# Side-chain replacements in a nanobody against a DUF6894 domain

The surface this nanobody covers combines a helix, the loop that follows it, and a second loop from earlier in the target chain, offering a mixture of nonpolar and charged side chains. The target is a DUF6894 domain-containing protein from Methylobacteriaceae, possibly represented here by a single domain. All structures and binding effects below are computed, not measured.

Target sequence: MAKYRFHCTNGLECVFDARGTEVRATARLVDRARKVASDVRQSLANRTDWAEWRVSVHDLSGRRVLVQPFVQPFEKASGRARAA

Starting nanobody: EVQLVESGGGLVEAGGSLRLSCVASGLIFSRVPMAWFRQVPGQEREFVSHIRWNGGDTYYADSVKGRFTISRDNAKNAMYLQMNELKPDDTAVYYCAAAIFSFYSPTDPDDYNFWGQGTQVTVSS

The predicted pose of the binder on its target:
């Protein structure tokens, strides 16, 4: 089990995750990143650039271990053709 | 861009009252829980009060309970802190904060994603 921070950014502004979250398995990082992205999309107003946003997942030493886009390529182009 | 702007701080005699305001922009304010924290130089930020997005559930630090009242007006994108019976120990910079991740601890400053610049409250004896 390790602790990770889930920062959200479009390169110009950042939603900073100061505390971070313990995650038991690295396979769960994508699910957590998707939840964090959903939270940000539901709470920030006046944004039309979600395709530029990503979740940058870092361990506590600051090493980036995952980059998860807010909008998947297939969702961006045509919606959720493979949507769960 | 998200901005939180506090106002209403100042100098007041012990026993007096102040009303702090926090105006938010860049948020869907009606979906976002909000809190007040305060800080004395050289100390960590101290939780003061928390309010859920719908205004129904409020929570206070024991040191301010009964004297301070948190409220919000979602139509104005604003949160308020009415501070009565002020004591010299209430002297601090007061910050408003917003949490946008679904799981957060209301009293932990590290769980808040956005902060205002702070407004100084000074209570003279």
């Amino acid at each position: 089990m390790a602790k990770y921070r889930f920062h959200c950014t479009n390169g110009l502004e950042c939603v900073f995750d100061a505390r971070g979250t313990e995650v038991r398995a690295t396979a769960r990082l994508v699910d957590r990143a998707r939840k964090v992205a959903s939270d940000v999309r539901q709470s920030l107003a006046n944004r039309t650039d979600w395709a530029e946003w990503r979740v940058s997942v870092h361990d506590l030493s600051g090493r980036r271990v995952l980059v998860q886009p807010f909008v998947q390529p297939f969702e961006k182009a045509s919606g959720r053709a493979r949507a769960a | 861009e998200v901005q939180l702007v506090e106002s209403g701080g100042g100098l007041v005699e012990a026993g007096g009252s102040l009303r702090l305001s926090c105006v938010a922009s860049g948020l869907i304010f009606s979906r976002v829980p909000m809190a007040w924290f305060r800080q004395v130089p050289g100390q960590e930020r101290e939780f003061v009060s928390h309010i859920r997005w719908n205004g129904g559930d409020t929570y206070y630090a024991d040191s301010v309970k009964g004297r301070f009242t948190i409220s919000r007006d979602n139509a104005k994108n604003a949160m308020y802190l009415q501070m009565n019976e002020l004591k010299p120990d209430d002297t601090a910079v007061y910050y408003c904060a917003a949490a946008i991740f679904s799981f957060y601890s209301p009293t932990d400053p590290d769980d808040y994603n956005f902060w205002g610049q702070g407004t100084q409250v000074t209570v003279s004896s």

Numbering is sequential along each chain and follows no antibody scheme. Every replacement is made in the nanobody, whose binding loops are called CDRs. Each step is built on and compared with the current lead, initially the starting design.

## Step 1: glycine 26 to alanine, aspartate 111 to arginine

Gly26 in CDR1 forms a backbone hydrogen bond with target Ala45, while Asp111 in CDR3 makes a salt bridge with target Arg19. Replacing both brings a large predicted loss, and no reliable complex emerges. The charge reversal may set two arginines against each other, but its effect cannot be separated from that of the alanine.

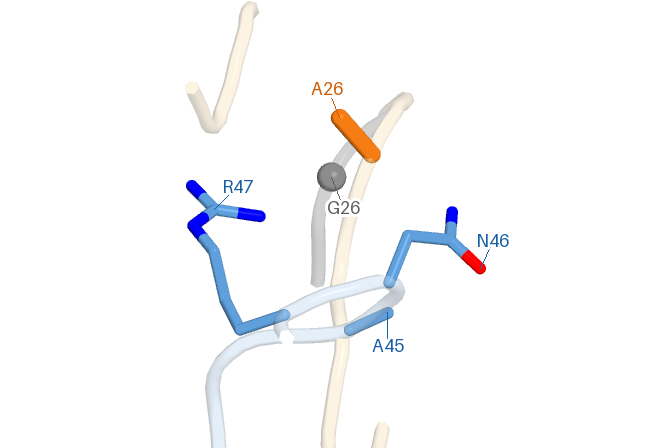
Glycine 26 to alanine, overlaid on the lead's pose, with the old residue gray, the new one orange, and target Ala45, Asn46 and Arg47 blue. Here and below, any dashes link polar atoms that lie close in one sampled model; a bond that most other predictions lack is treated as absent in the text.

## Step 2: glycine 26 to serine

Gly26, the backbone partner of target Ala45, is now replaced alone. Predicted binding is far weaker, again without a dependable pose. Glycine's backbone freedom may help CDR1 settle here, though no contacts are available to confirm this.

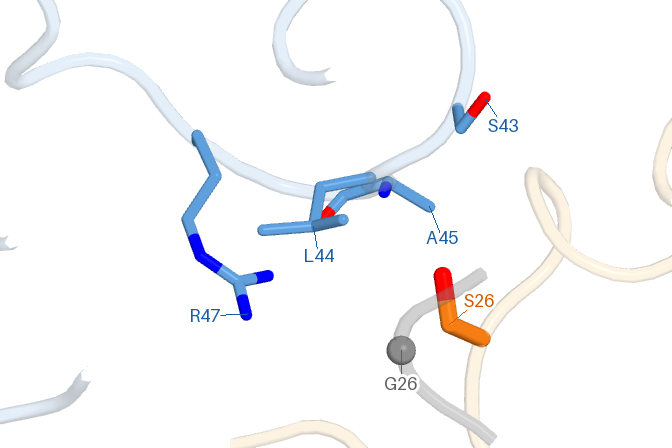
Glycine 26 to serine, overlaid on the lead's pose near target Ala45 and Arg47.

## Step 3: isoleucine 28 to alanine, phenylalanine 114 to arginine

Ile28 in CDR1 rests against target Ser43, Leu44 and Ala45, with a backbone hydrogen bond to Ser43. Phe114 in CDR3 covers target Val15 and Leu44. The result is a predicted loss. Ala28 retains only Ser43, Arg114 merely grazes target Glu13 and Cys14, and the nanobody's Arg31 loses its hydrogen bond to target Gln42. Reduced nonpolar packing is a plausible cause.

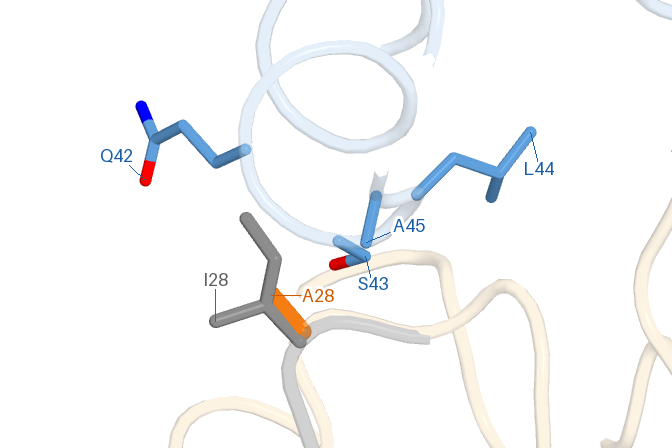
Isoleucine 28 to alanine, with target Ser43, Leu44 and Ala45.

## Step 4: isoleucine 28 to arginine, alanine 99 to asparagine, tyrosine 104 to arginine

Ile28 lies along target Ser43 to Ala45, whereas Ala99 and Tyr104 in CDR3 have no lasting target contact. Predicted binding is essentially unchanged, so the lead stays. Arg28 keeps Ser43 and Ala45 but misses Leu44, and Arg104 forms a salt bridge with target Asp17. These differences may offset each other.

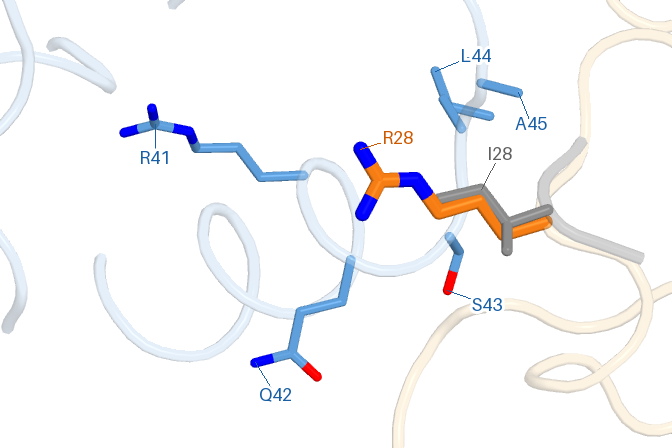
Isoleucine 28 to arginine, beside target Arg41 through Ala45.

## Step 5: arginine 31 to lysine, isoleucine 100 to arginine, phenylalanine 114 to leucine

Arg31 in CDR1 hydrogen-bonds to the backbone of target Gln42. Ile100 in CDR3 contacts target Val15, Val40 and Ser43, and Phe114 contacts Val15 and Leu44. A large predicted loss follows, with no trustworthy pose. Placing a charge among nonpolar side chains at position 100 is probably costly, although all three replacements could contribute.

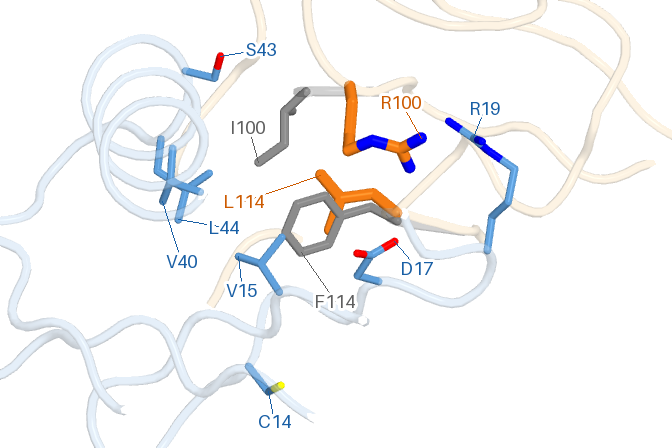
Isoleucine 100 to arginine and phenylalanine 114 to leucine, overlaid on the lead's pose near target Val15, Val40 and Leu44.

## Step 6: serine 102 to glutamate

Ser102 in CDR3 hydrogen-bonds to Lys35 and Asp39 on the target helix. With glutamate there, predicted binding is much weaker. Glu102 gains a salt bridge to Lys35 and keeps a backbone hydrogen bond to Asp39, but brings its negative charge close to that aspartate. A small neutral hydroxyl can serve both oppositely charged neighbours, whereas a carboxylate probably repels one.

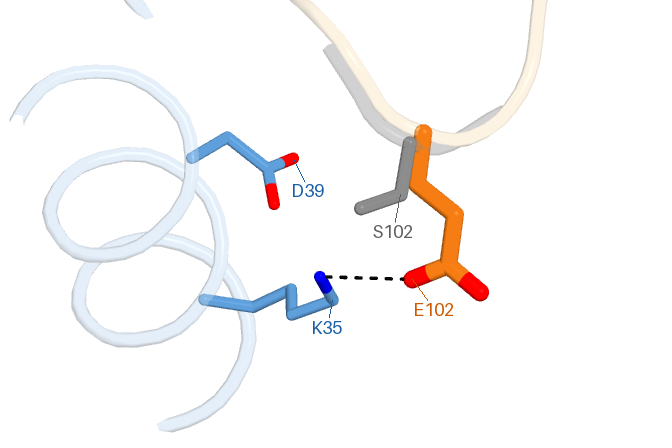
Serine 102 to glutamate, with target Lys35 and Asp39.

## Step 7: tryptophan 53 to glycine, tyrosine 104 to arginine

Neither Trp53 in CDR2 nor Tyr104 touches the target consistently. The pair yields a predicted gain and becomes the current lead. Gly53 makes no steady contact, and Arg104 sits near the like charge of target Arg19, so the contacts do not explain the improvement.

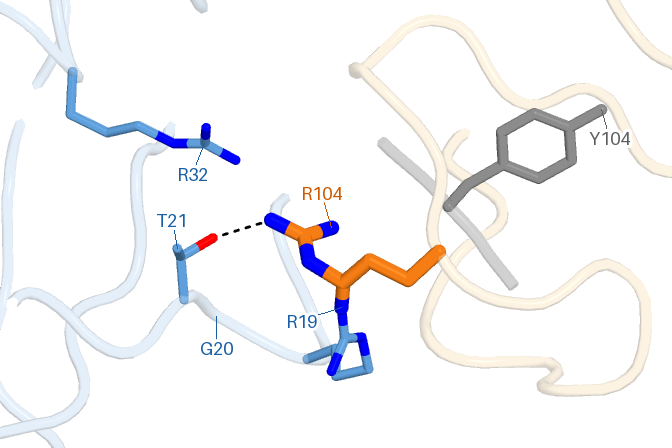
Tyrosine 104 to arginine, near target Arg19, Gly20, Thr21 and Arg32.

## Step 8: isoleucine 28 to alanine, arginine 31 to glutamate

Ile28 spans target Ser43 to Ala45, and Arg31 now both packs against and hydrogen-bonds to target Gln42. Predicted binding is weaker. Ala28 again reaches only Ser43, and Glu31 disengages. These losses seem to outweigh a new salt bridge between the nanobody's Asp108 and target Arg19.

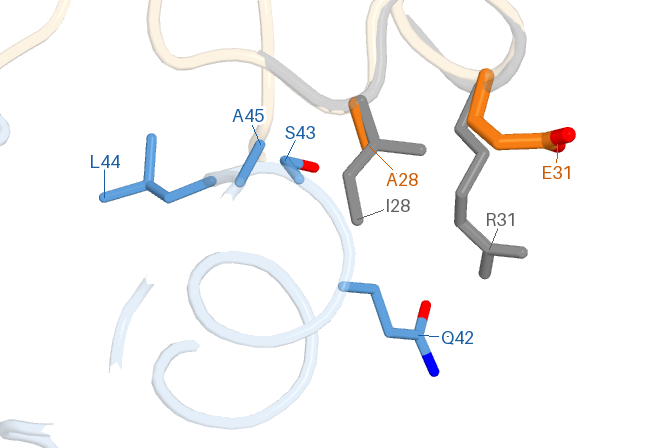
Isoleucine 28 to alanine and arginine 31 to glutamate, beside target Gln42 through Ala45.

## Step 9: isoleucine 100 to leucine

In the current lead, Ile100 meets target Val15, Val40, Ser43 and Leu44. This single replacement makes predicted binding stronger and is carried forward. Leu100 keeps all but Val40, while the nanobody's Phe114 loses target Leu44. Since no contact is added, the benefit may lie in shape: leucine branches farther from the backbone and could fit the patch more comfortably.

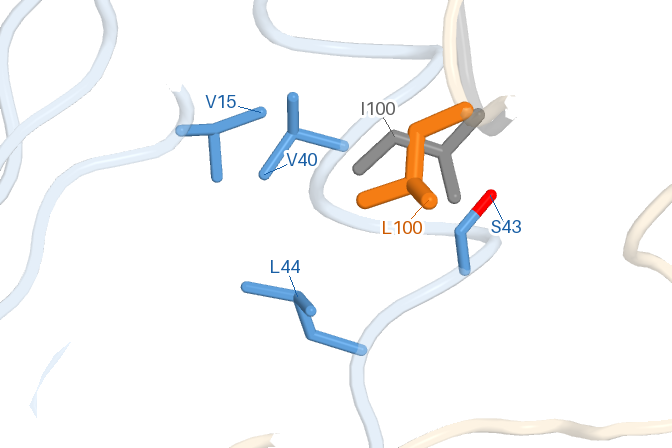
Isoleucine 100 to leucine, among target Val15, Val40, Ser43 and Leu44.

## Step 10: asparagine 54 to aspartate, leucine 100 to valine

Asn54 in CDR2 has no stable target partner, and Leu100 lies against target Val15, Ser43 and Leu44. The prediction hardly moves, and the lead is retained. The shorter Val100 gives up Val15, and the nanobody's Arg104 loses its links to target Asp17 and Gly20. Arg104 also leaves the like charge of target Arg19, which may compensate.

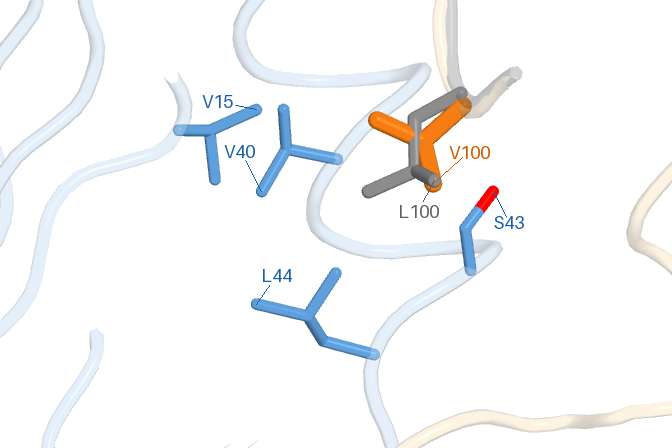
Leucine 100 to valine, with target Val15, Val40, Ser43 and Leu44.

## Step 11: valine 32 to tyrosine, arginine 104 to lysine, aspartate 110 to glycine

Val32 in CDR1 touches target Ser43. Arg104 pairs with target Asp17, lies against Arg19 and hydrogen-bonds to the Gly20 backbone, while Asp110 in CDR3 rests on target Ala18 and Arg19. The predicted loss is large, and the complex cannot be placed reliably. Crowding by tyrosine, lysine's poorer hydrogen bonding and the missing aspartate side chain are all possible causes.

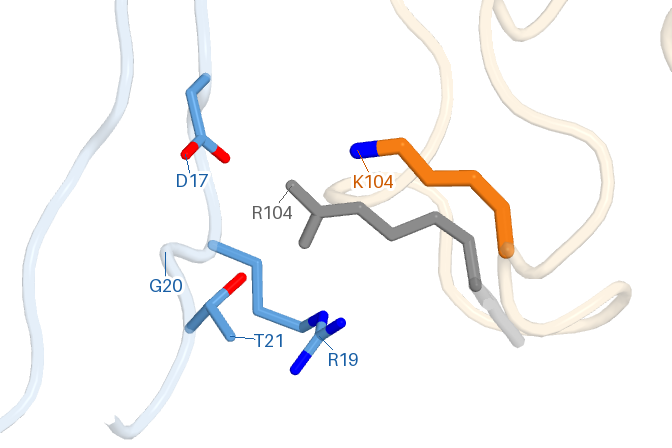
Arginine 104 to lysine, overlaid on the lead's pose near target Asp17, Arg19, Gly20 and Thr21.

## Step 12: isoleucine 28 to arginine, alanine 99 to asparagine, proline 106 to asparagine

Ile28 still covers target Ser43 to Ala45, while Ala99 and Pro106 in CDR3 lack persistent contacts. Together the replacements give a predicted gain, and all three enter the current lead. Arg28 preserves isoleucine's contacts and adds target Gln42, plausibly through its longer chain. The nanobody's Phe103 gains target Val36, and Arg104 no longer has its charge near target Arg19. Neither asparagine engages the target, but they could reshape CDR3, so no single replacement can be credited.

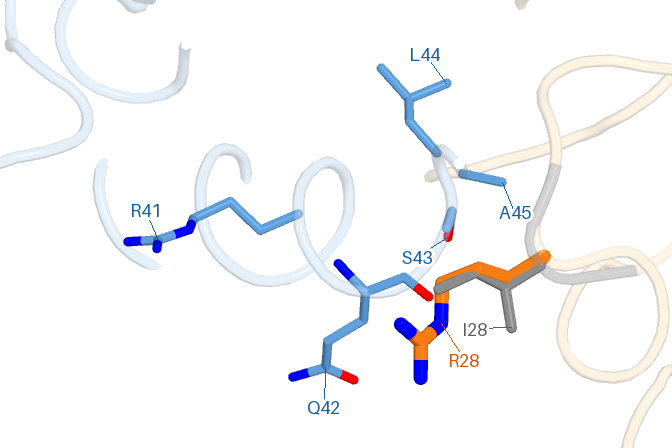
Isoleucine 28 to arginine, along target Gln42, Ser43, Leu44 and Ala45.

## Step 13: serine 102 to valine

Ser102 still links target Lys35 and Asp39 through hydrogen bonds. Predicted binding becomes weaker. Val102 only brushes Asp39, and neighbouring Phe103 loses target Val36. As with glutamate, the likely problem is the missing hydroxyl.

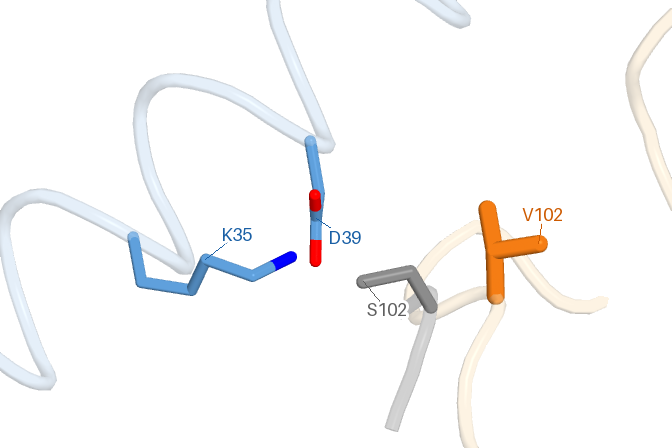
Serine 102 to valine, facing target Lys35 and Asp39.

## Step 14: arginine 28 to tyrosine, aspartate 110 to phenylalanine

Arg28 runs along target Gln42 to Ala45, and Asp110 sits against target Ala18 and Arg19. The variant shows a large predicted loss and no credible pose. Either rigid ring might fit poorly, and phenylalanine also removes a negative charge beside Arg19.

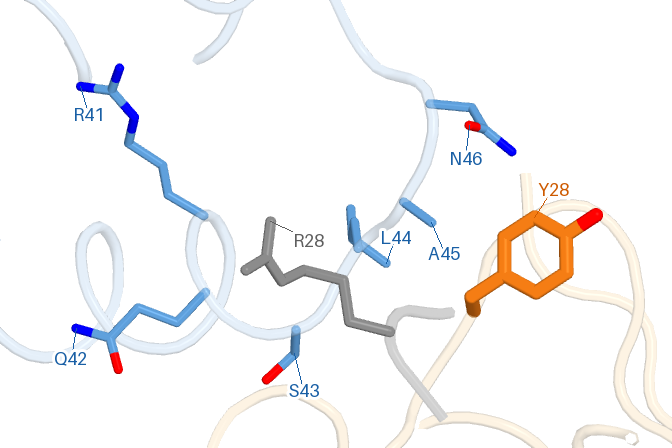
Arginine 28 to tyrosine, overlaid on the lead's pose beside target Gln42 through Ala45.

## Step 15: leucine 100 to valine, asparagine 106 to aspartate

Leu100 contacts target Val15, Ser43 and Leu44, while Asn106 has no regular partner. The outcome is a predicted loss. Val100 retains only Ser43, and the nanobody's Arg28 also loses Leu44. Valine gives up more packing than in step 10, which may explain the different result, though Asp106 could contribute.

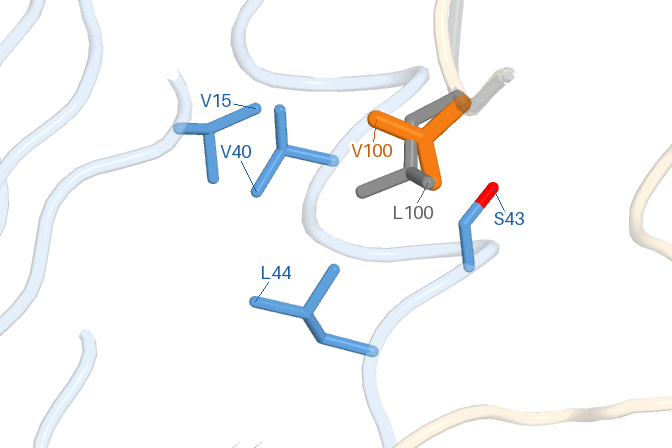
Leucine 100 to valine, near target Val15, Ser43 and Leu44.

## Step 16: glycine 26 to lysine, valine 32 to leucine

The Gly26 backbone now hydrogen-bonds to both Ala45 and Arg47 of the target, and Val32 touches target Ser43. Predicted binding is weaker. Lys26 keeps Ala45 but loses Arg47, Leu32 stays on Ser43, and Arg28 loses target Leu44. A small shift of CDR1 may be responsible. Position 26 can evidently hold a side chain in this background, although none tested improves on glycine.

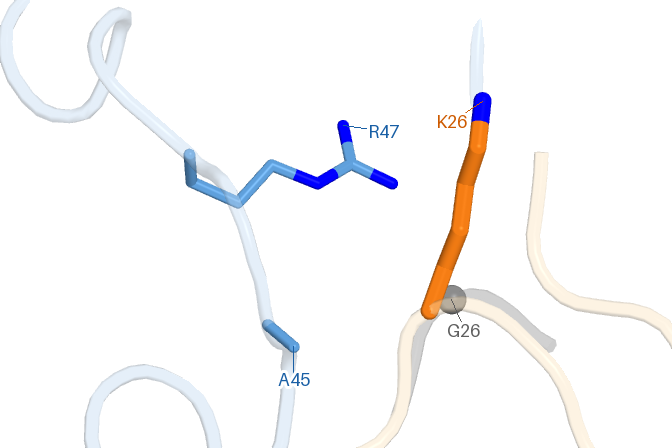
Glycine 26 to lysine, with target Ala45 and Arg47.

## The resulting design

The best design is the lead from step 12, which carries Arg28, Gly53, Asn99, Leu100, Arg104 and Asn106. Its predicted binding is far stronger than that of the starting nanobody, and its interface is modelled with confidence.

Final nanobody: EVQLVESGGGLVEAGGSLRLSCVASGLRFSRVPMAWFRQVPGQEREFVSHIRGNGGDTYYADSVKGRFTISRDNAKNAMYLQMNELKPDDTAVYYCAANLFSFRSNTDPDDYNFWGQGTQVTVSS

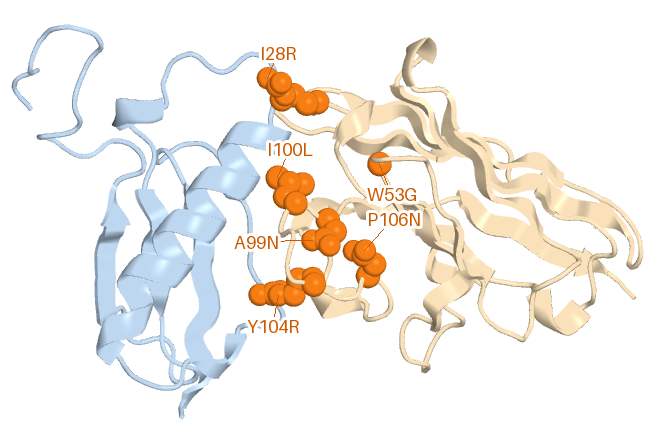
The final complex, with the target pale blue, the nanobody pale orange, and side chains that differ from the start as orange spheres.

## What this target asks of a binder

At the end of the target helix, the predictions favor glycine at nanobody position 26 and a long side chain at 28, with backbone hydrogen bonds to target Ala45 and Ser43 respectively. Over target Val15 they favor nonpolar cover from Leu100, Phe101 and Phe114, with leucine preferred to isoleucine at 100. Between target Lys35 and Asp39, the small neutral Ser102 is the best residue tested.

The earlier target loop appears to suit complementary charges. Nanobody Arg104 pairs with target Asp17, while Asp108, Asp110 and Asp111 gather around target Arg19, though none of these is tested alone.

The predictions argue most directly against serine at 26 and glutamate or valine at 102. Combined replacements also suggest avoiding alanine at 28, arginine at 100 or 114, and removal of the acidic residues at 110 and 111.